# A nanobody against a Croceicoccus cupin

The starting design is a 115-residue nanobody that lies across strands and loops of its target, a cupin from Croceicoccus, using all three CDR loops and part of its framework. Every structure and binding outcome here comes from computation, and none has been measured.

Target: MVVVSESDVMVREPPPHGAIGMSTAYRISDAAPQPRTMEFRRRVLDVGAAIGEHPISHDEVYYVTAGEGVVISDGVEAALKPGMAAYLYEGAVVGMRQTGDAPLSIIIAYPVAAK

Starting design: QVQLQESGGGLVQAGGSLRLSCAVSGITFSILNMYWYRQAPGKQRELVAIITRKGVANYADSAKGRFTISRDNTKNTVYLQMDNLKPEDTAVYYCNAFGGSAFYWGQGTQVTVSS

Co-folded model of the target and the binder:
Amino acid sequence: MVVVSESDVMVREPPPHGAIGMSTAYRISDAAPQPRTMEFRRRVLDVGAAIGEHPISHDEVYYVTAGEGVVISDGVEAALKPGMAAYLYEGAVVGMRQTGDAPLSIIIAYPVAAK
Amino acid sequence: QVQLQESGGGLVQAGGSLRLSCAVSGITFSILNMYWYRQAPGKQRELVAIITRKGVANYADSAKGRFTISRDNTKNTVYLQMDNLKPEDTAVYYCNAFGGSAFYWGQGTQVTVSS
């Protein structure tokens, strides 16, 4: 069992994938020893920030814990508020935009390739 | 009925400038986050610039230092000033809006940059 405080894994960086603006990343699962079979992260997008649209190589979930945003999947847009999640399928072109007046906090979870 | 109408596209020599406009009608403009996207033939569309309803502006790396997004709430219009244009900027440019839990798209305006 590995117990992680997200404050120990905080990084200030641009959102991934040719992104716009800045974010705070909490790479929670990085604290787990190898090998591991999933990733679990929290990312806070600043006001006016976005994760760039990119193809995904695995199923992925975005779950909103605070703020508001828009998820994009293959050009289809959906608004997300706290308590809402998007289940995203391998091969889709996916992005995420922050839209409210406060930063957008999302949980990101996805499988990693098993040995 | 909400309408987004782009204008200001055209043919321009490399190193030149264009100013795109997107006039918005049928909705309260001040609640909208405004976006410029572009799509070149055979390429995935990309987000170029964001301006939030509070005026926070951010840019993709490909646009930084050359493009400026702005808004005029008295004219219900968002602008994209494009300077030092390159052939790689050739695309259809789309205005997009999000507000009131709804998404709106313009029909696009062609920008062609010749060498």

Numbering runs sequentially along each chain and follows no antibody scheme. In CDR1, N33 hydrogen-bonds to the backbone of target T99, and Y35 rests on target R97. CDR2 reaches target loop residues I20, G48 and D101. In CDR3, F98 and F103 cover a hydrophobic patch around target V70 and A79. The framework adds polar contacts with target E53, E77 and R97.

Each mutant is made from, and compared with, the parent sequence, meaning the best design so far. Edits carry forward only where stated.

## CDR1, CDR2 and their surroundings

What happens with I to H at position 50, K to Y at 54 and S to Q at 101?

Prediction: Binding is greatly reduced. In the parent sequence, I50 touches target I20 and G48, K54 meets target D101, and S101 has no steady partner. The mutant cannot be placed reliably, so its contacts offer no explanation.

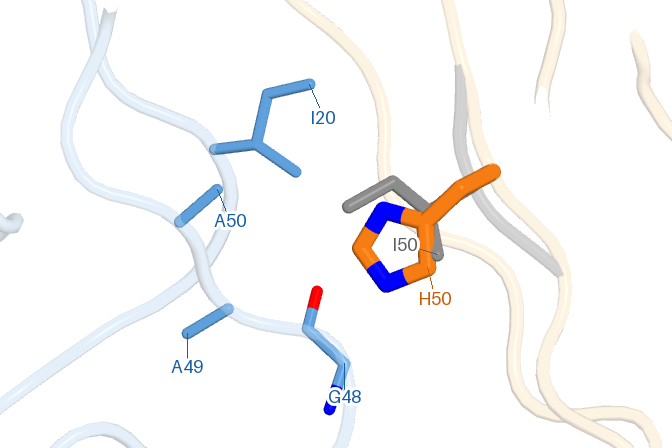
I to H at position 50, overlaid on the parent's pose near target I20 and G48, with the old side chain gray, the new orange and target residues blue. Only one of the repeated predictions is pictured each time, with dashes for its possible hydrogen bonds; the discussion ignores those that don't recur across predictions.

What about Y to F at position 35, Y to W at 59 and F to V at 103?

Prediction: Binding is reduced. F35 still meets target R97, and position 59 remains peripheral. V103 keeps target V70 and E77 but loses A78 and A79, suggesting that valine is too small to cover this strand.

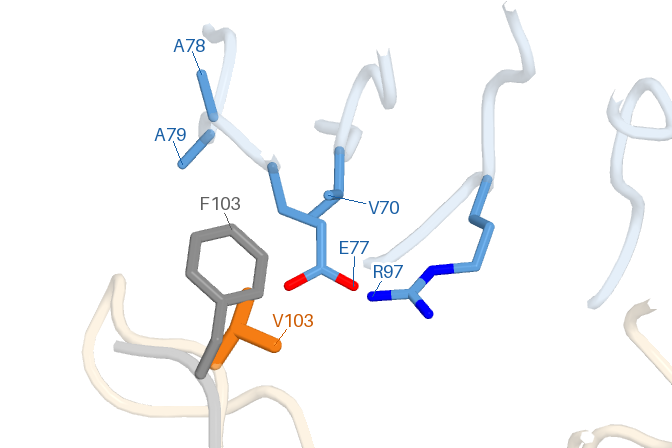
F to V at position 103, beside target V70 and E77 to A79.

How do T to S at position 28, F to S at 29 and Y to W at 35 fare?

Prediction: Binding is improved, and this mutant becomes the parent sequence. Positions 28 and 29 have no steady target contact before or after. W35 keeps target R97 and adds T99, while binder I50 loses target I20. The broader ring plausibly helps, though its effect is not isolated.

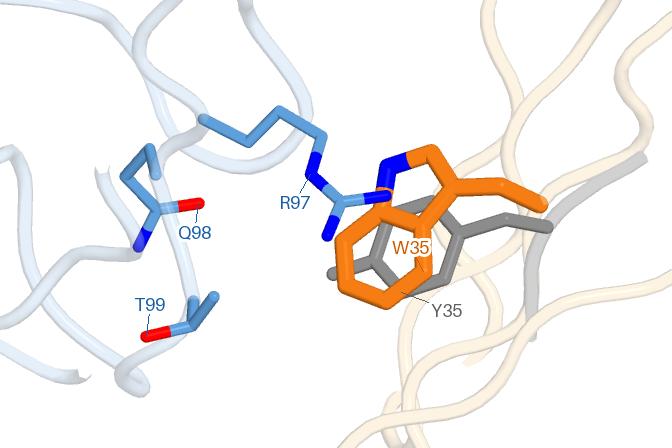
Y to W at position 35, beside target R97, Q98 and T99.

What follows from I to M at position 50 and Y to T at 59?

Prediction: Binding is improved, and both edits join the parent sequence. M50 lies against target G48 as isoleucine does, and position 59 still only grazes target I20. Elsewhere, binder K54 gains a salt bridge with target D101, so the benefit may come indirectly from how CDR2 settles.

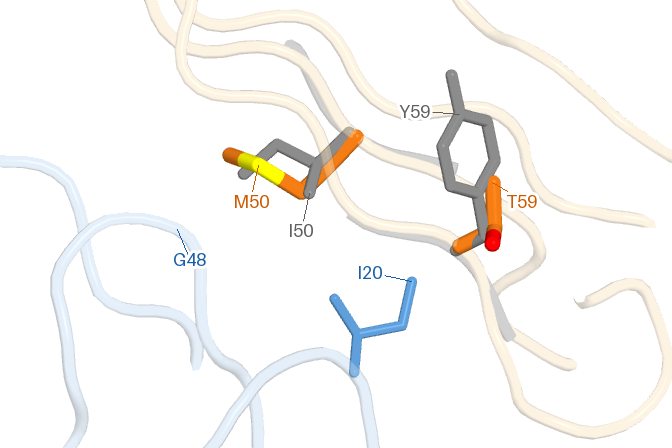
I to M at position 50 and Y to T at 59, with target I20 and G48.

What do W to Y at position 35 and N to F at 58 do?

Prediction: They greatly reduce binding. Y35 loses target T99. F58 touches target I20, V47 and G48, but its ring cannot replace asparagine's hydrogen bond to the G48 backbone. Binder K54 and V56 also lose packing, so several losses may add up.

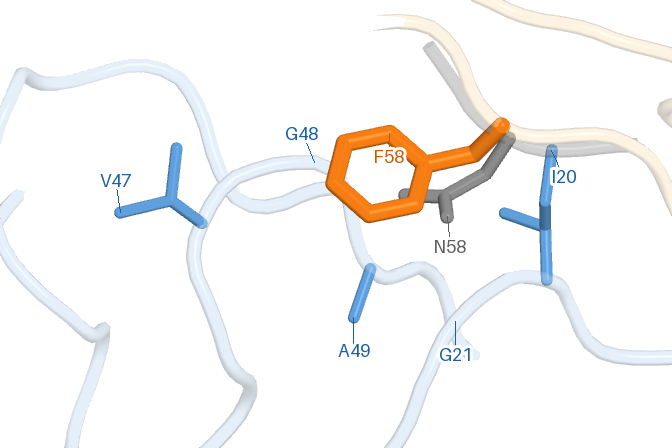
N to F at position 58, among target I20, V47 and G48.

And M to S at position 50 with F to Y at 98?

Prediction: Binding is essentially unchanged, and neither edit is kept. S50 trades packing against target G48 for a hydrogen bond to its backbone and contact with target I20. Y98 keeps target V70, A79 and T99. Binder N33 and Y37 gain contacts too, without evident net benefit.

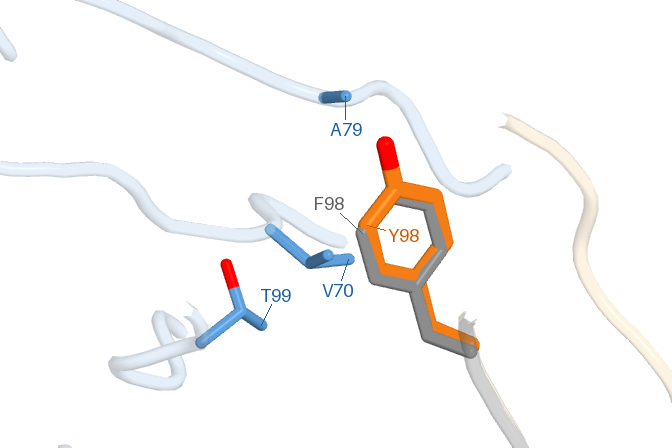
F to Y at position 98, beside target V70, A79 and T99.

What comes of W to Y at position 35, M to I at 50 and F to S at 98?

Prediction: Binding is about unchanged, so the parent sequence stays. Y35 loses target T99, and S98 leaves target V70 and A79. Meanwhile I50 regains target I20, and binder Q44 hydrogen-bonds to the backbone of target E53. These gains may offset the losses; W35, M50 and F98 appear replaceable in this combination.

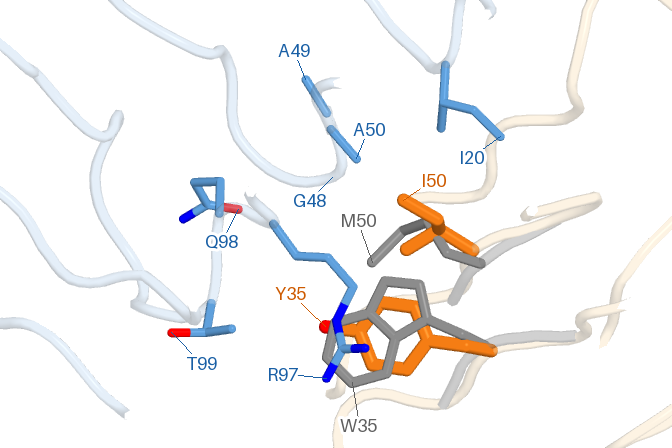
M to I at position 50 and W to Y at 35, with target I20, G48, R97 and T99.

## CDR3, the target strands and nearby loops

How does binding respond to N to R at position 96 and F to I at 103?

Prediction: It is greatly reduced, with no dependable pose. In the parent sequence, N96 hydrogen-bonds to target E77 and R97, while F103 covers the hydrophobic patch. Arginine might crowd or repel target R97, and isoleucine offers less surface than a ring.

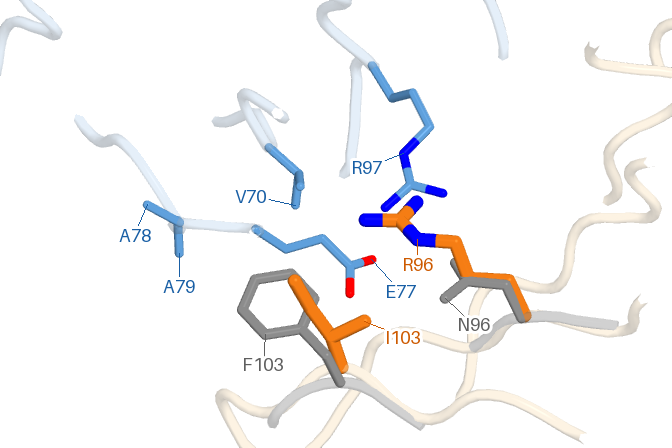
N to R at position 96 and F to I at 103, overlaid on the parent's pose near target V70, E77 and R97.

What about R to I at position 53, F to I at 98 and F to S at 103?

Prediction: Binding is reduced. Uncharged I53 loses the salt bridge to target D101, and I98 loses target A79. S103 exchanges broad packing for a hydrogen bond to target E77, and binder N33 and W35 lose their contacts with target T99. The new bond apparently cannot make up the difference.

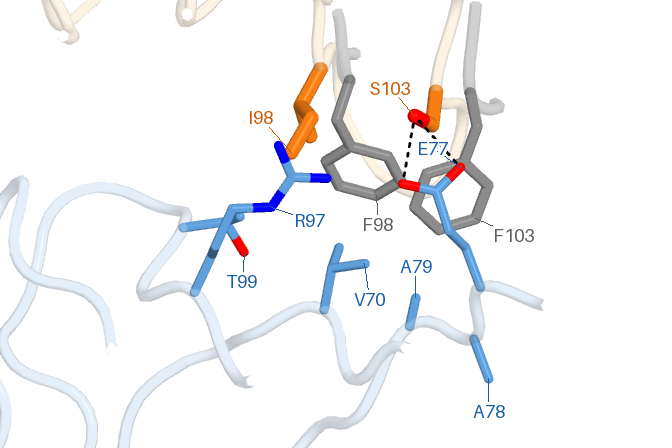
F to I at position 98 and F to S at 103, with target V70, E77, A79 and T99.

What is the effect of V to E at position 56, N to S at 96 and F to A at 103?

Prediction: This mutant shows reduced binding. E56 only brushes target V47, valine's hydrophobic partner. S96 keeps the hydrogen bond to target R97 but loses target E77, and A103 hardly reaches the strands. The shorter CDR3 side chains probably leave this surface underfilled.

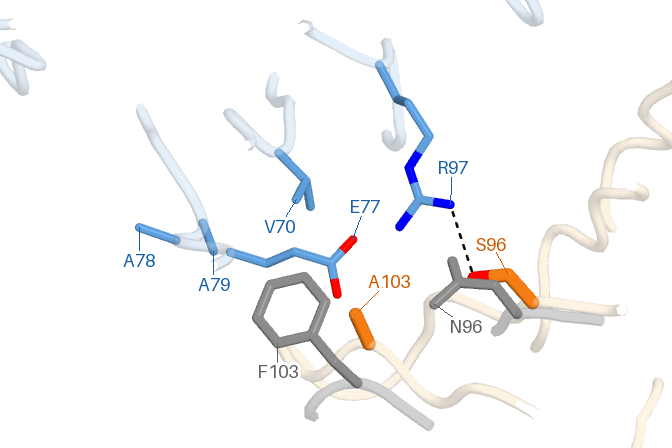
N to S at position 96 and F to A at 103, with target V70, E77 and R97.

What happens with W to P at position 35 and K to G at 54?

Prediction: Binding is sharply reduced. P35 retains target R97 but loses T99, and G54 has no side chain to pair with target D101. Binder N33 shifts its hydrogen bond from target T99 to Q98, and binder N96 loses target E77. Proline may distort the strand supporting these contacts.

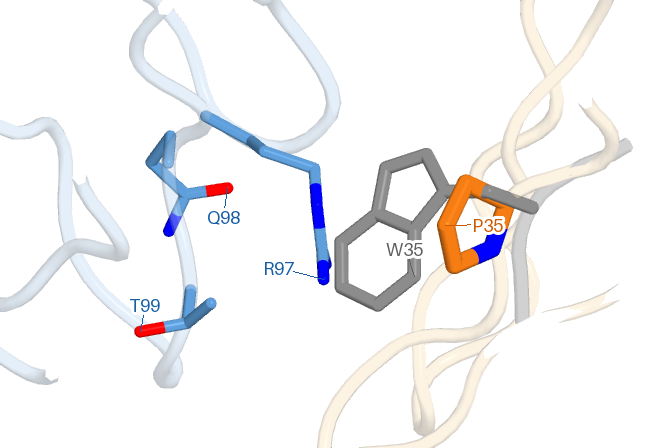
W to P at position 35, beside target R97, Q98 and T99.

How do T to P at position 59, F to P at 98 and F to Y at 103 fare?

Prediction: Binding is greatly reduced, and the mutant's placement is uncertain. In the parent sequence, T59 is marginal, while both phenylalanines meet target V70 and A79. The prolines could alter the backbone, so tyrosine cannot be judged separately.

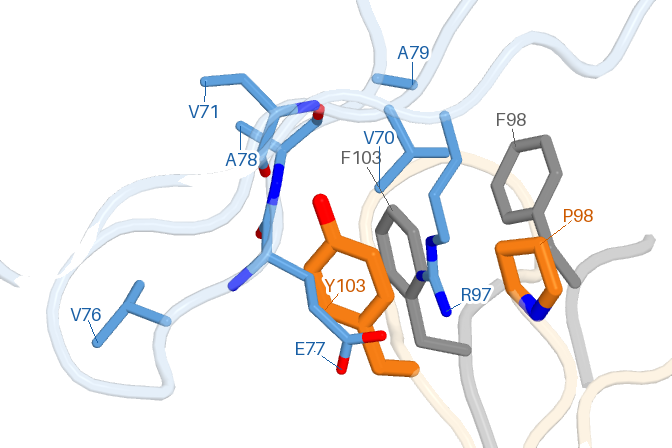
F to P at position 98 and F to Y at 103, overlaid on the parent's pose near target V70, E77 and A79.

And T to I at position 52 with F to N at 103?

Prediction: Binding is much reduced, and no reliable pose emerges. The original T52 only skims target V47 and G48, where extra bulk might not fit. Small, polar asparagine seems a poor substitute for F103 over target V70 and A79.

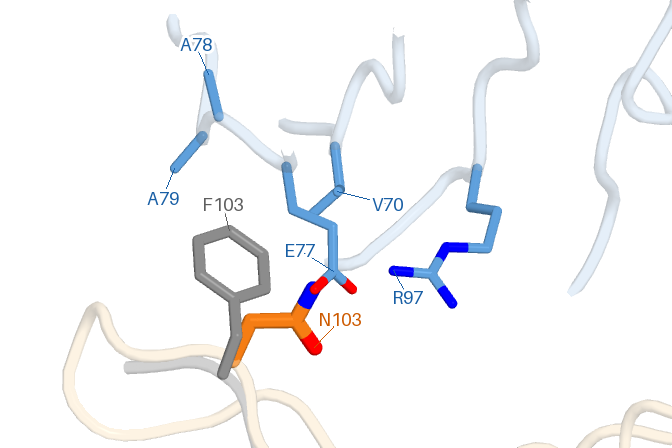
F to N at position 103, overlaid on the parent's pose near target V70 and E77 to A79.

## Polar contacts and the rings beside them

What do N to D at position 33 and N to D at 58 do?

Prediction: They strongly reduce binding. D33 loses the hydrogen bond to the backbone of target T99, and D58 the one to target G48. Binder R53 also loses its salt bridge with target D101. Aspartate has asparagine's shape but is negative and lacks its hydrogen-bond donor, a likely explanation.

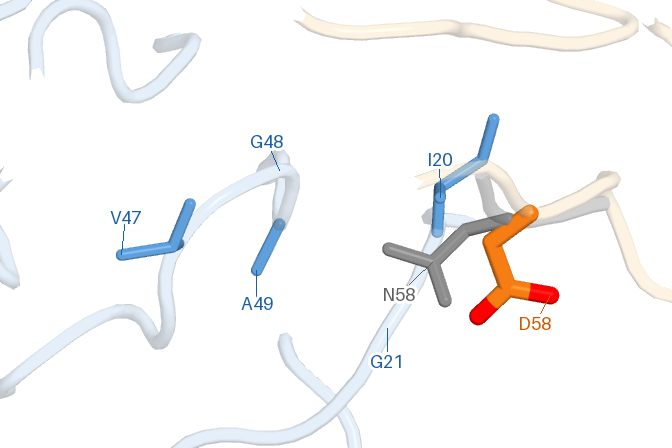
N to D at position 58, among target I20, G21 and G48.

What follows from W to Q at position 35, R to K at 53 and N to L at 96?

Prediction: Binding is greatly reduced, with no trustworthy pose. Lysine keeps the charge that faces target D101, but glutamine lacks the ring that covers target R97 and T99. Leucine cannot reproduce N96's hydrogen bonds to target E77 and R97. Any of the edits may contribute.

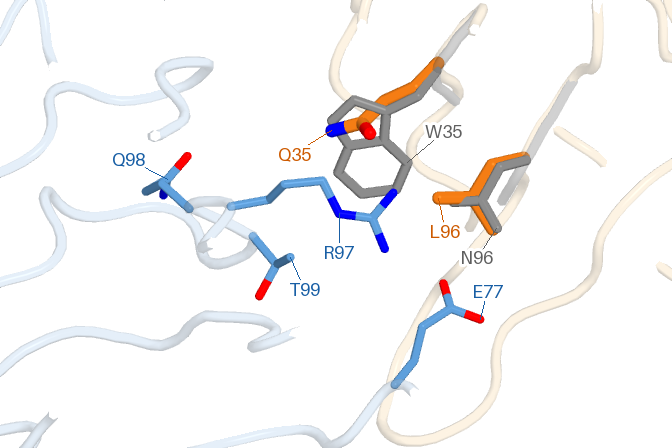
W to Q at position 35 and N to L at 96, overlaid on the parent's pose near target E77, R97 and T99.

What about W to L at position 35 and T to H at 59?

Prediction: A large reduction in binding follows. L35 keeps target R97 but loses T99, H59 stays at the edge of target I20, and binder N58 gains target G21. A flat ring may suit the target arginine better than leucine does, though these modest changes hardly explain so large a drop.

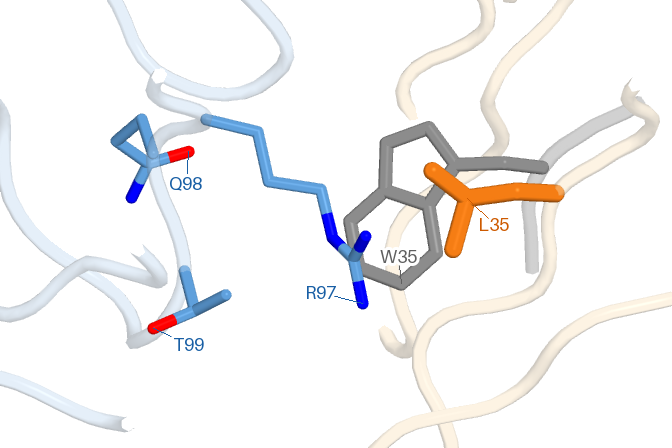
W to L at position 35, beside target R97, Q98 and T99.

What comes of R to Q at position 53, V to P at 56 and F to R at 103?

Prediction: Binding is greatly reduced, and the new contacts cannot be read with confidence. The edits remove a charge paired with target D101, constrain the backbone beside target V47, and put a charge where F103 covers target V70 and A79. Each could be costly.

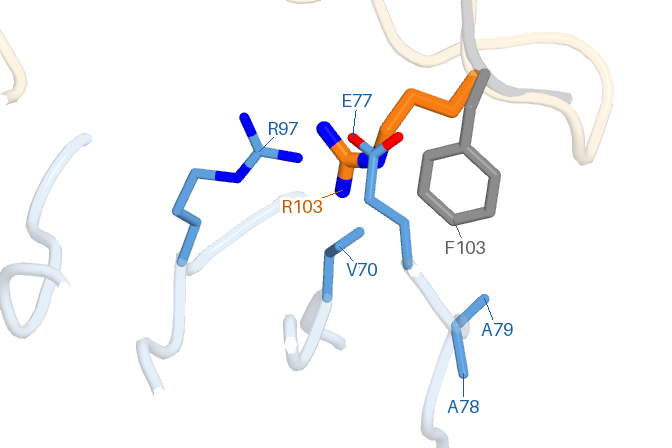
F to R at position 103, overlaid on the parent's pose near target V70, E77 and R97.

How does binding respond to N to H at position 33 and F to L at 98?

Prediction: It is sharply reduced. H33 rests against target T99, but its hydrogen bond moves to the backbone of target G100. L98 keeps target T99 and loses V70 and A79. Binder V56 loses target V47 and binder N96 loses target E77, suggesting a wider disturbance of the fit.

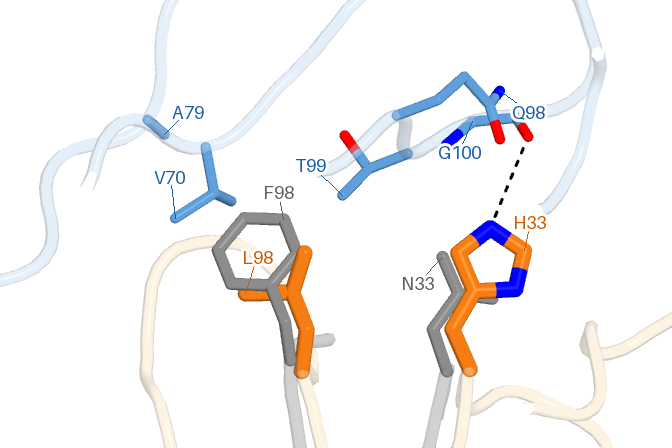
N to H at position 33 and F to L at 98, with target V70, A79, T99 and G100.

What happens with N to T at position 33 and F to E at 103?

Prediction: Binding is greatly reduced, and the pose is uncertain. Threonine may be too short for N33's hydrogen bond to target T99. Glutamate would replace a hydrophobic ring with a negative charge beside target E77, inviting repulsion.

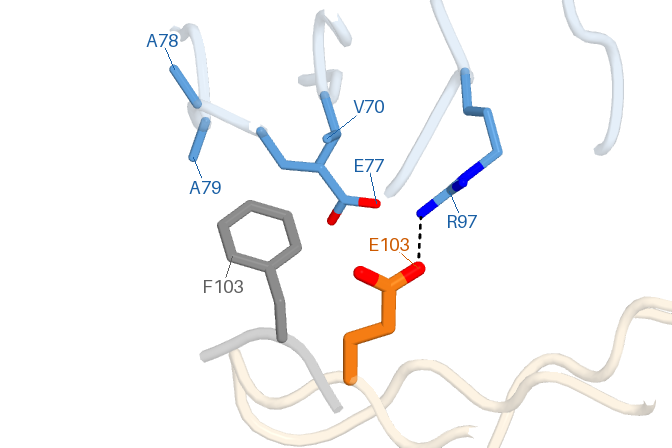
F to E at position 103, with target V70, E77 and A79.

## The whole interface

The best design overall has improved predicted binding over the start. It carries T to S at position 28, F to S at 29, Y to W at 35, I to M at 50 and Y to T at 59.

Final design: QVQLQESGGGLVQAGGSLRLSCAVSGISSSILNMWWYRQAPGKQRELVAMITRKGVANTADSAKGRFTISRDNTKNTVYLQMDNLKPEDTAVYYCNAFGGSAFYWGQGTQVTVSS

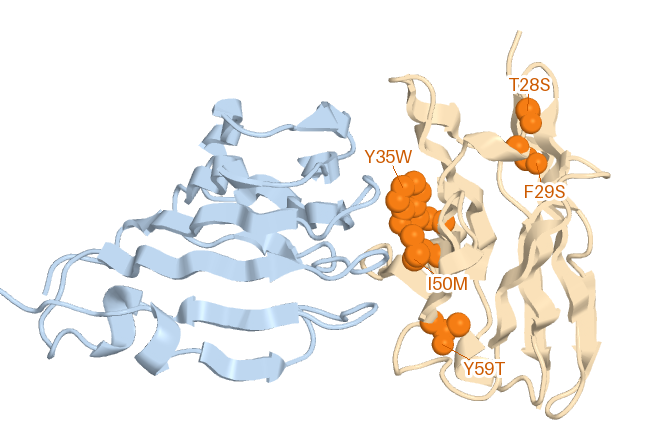
The final complex, with the target pale blue, the binder pale orange and side chains that differ from the start as orange spheres.

What does this target want from a binder?

The predictions favor phenylalanine at binder position 103, over target V70 and E77 to A79, and an aromatic ring at 35 against target R97, with tryptophan also reaching target T99. They favor asparagines at binder positions 33 and 58 for hydrogen bonds to the target backbone, and at 96 between target E77 and R97. Positive side chains at 53 and 54 complement target D101, while the unedited framework residues Y37, R45, L47 and W105 complete the interface.

Binder positions 50 and 98 allow some variety, including serine in certain combinations. Because every mutant combines edits, these preferences remain inferences. The predictions weigh against small or charged residues at 103, aspartates replacing the asparagines at 33 and 58, and prolines introduced along the binding face.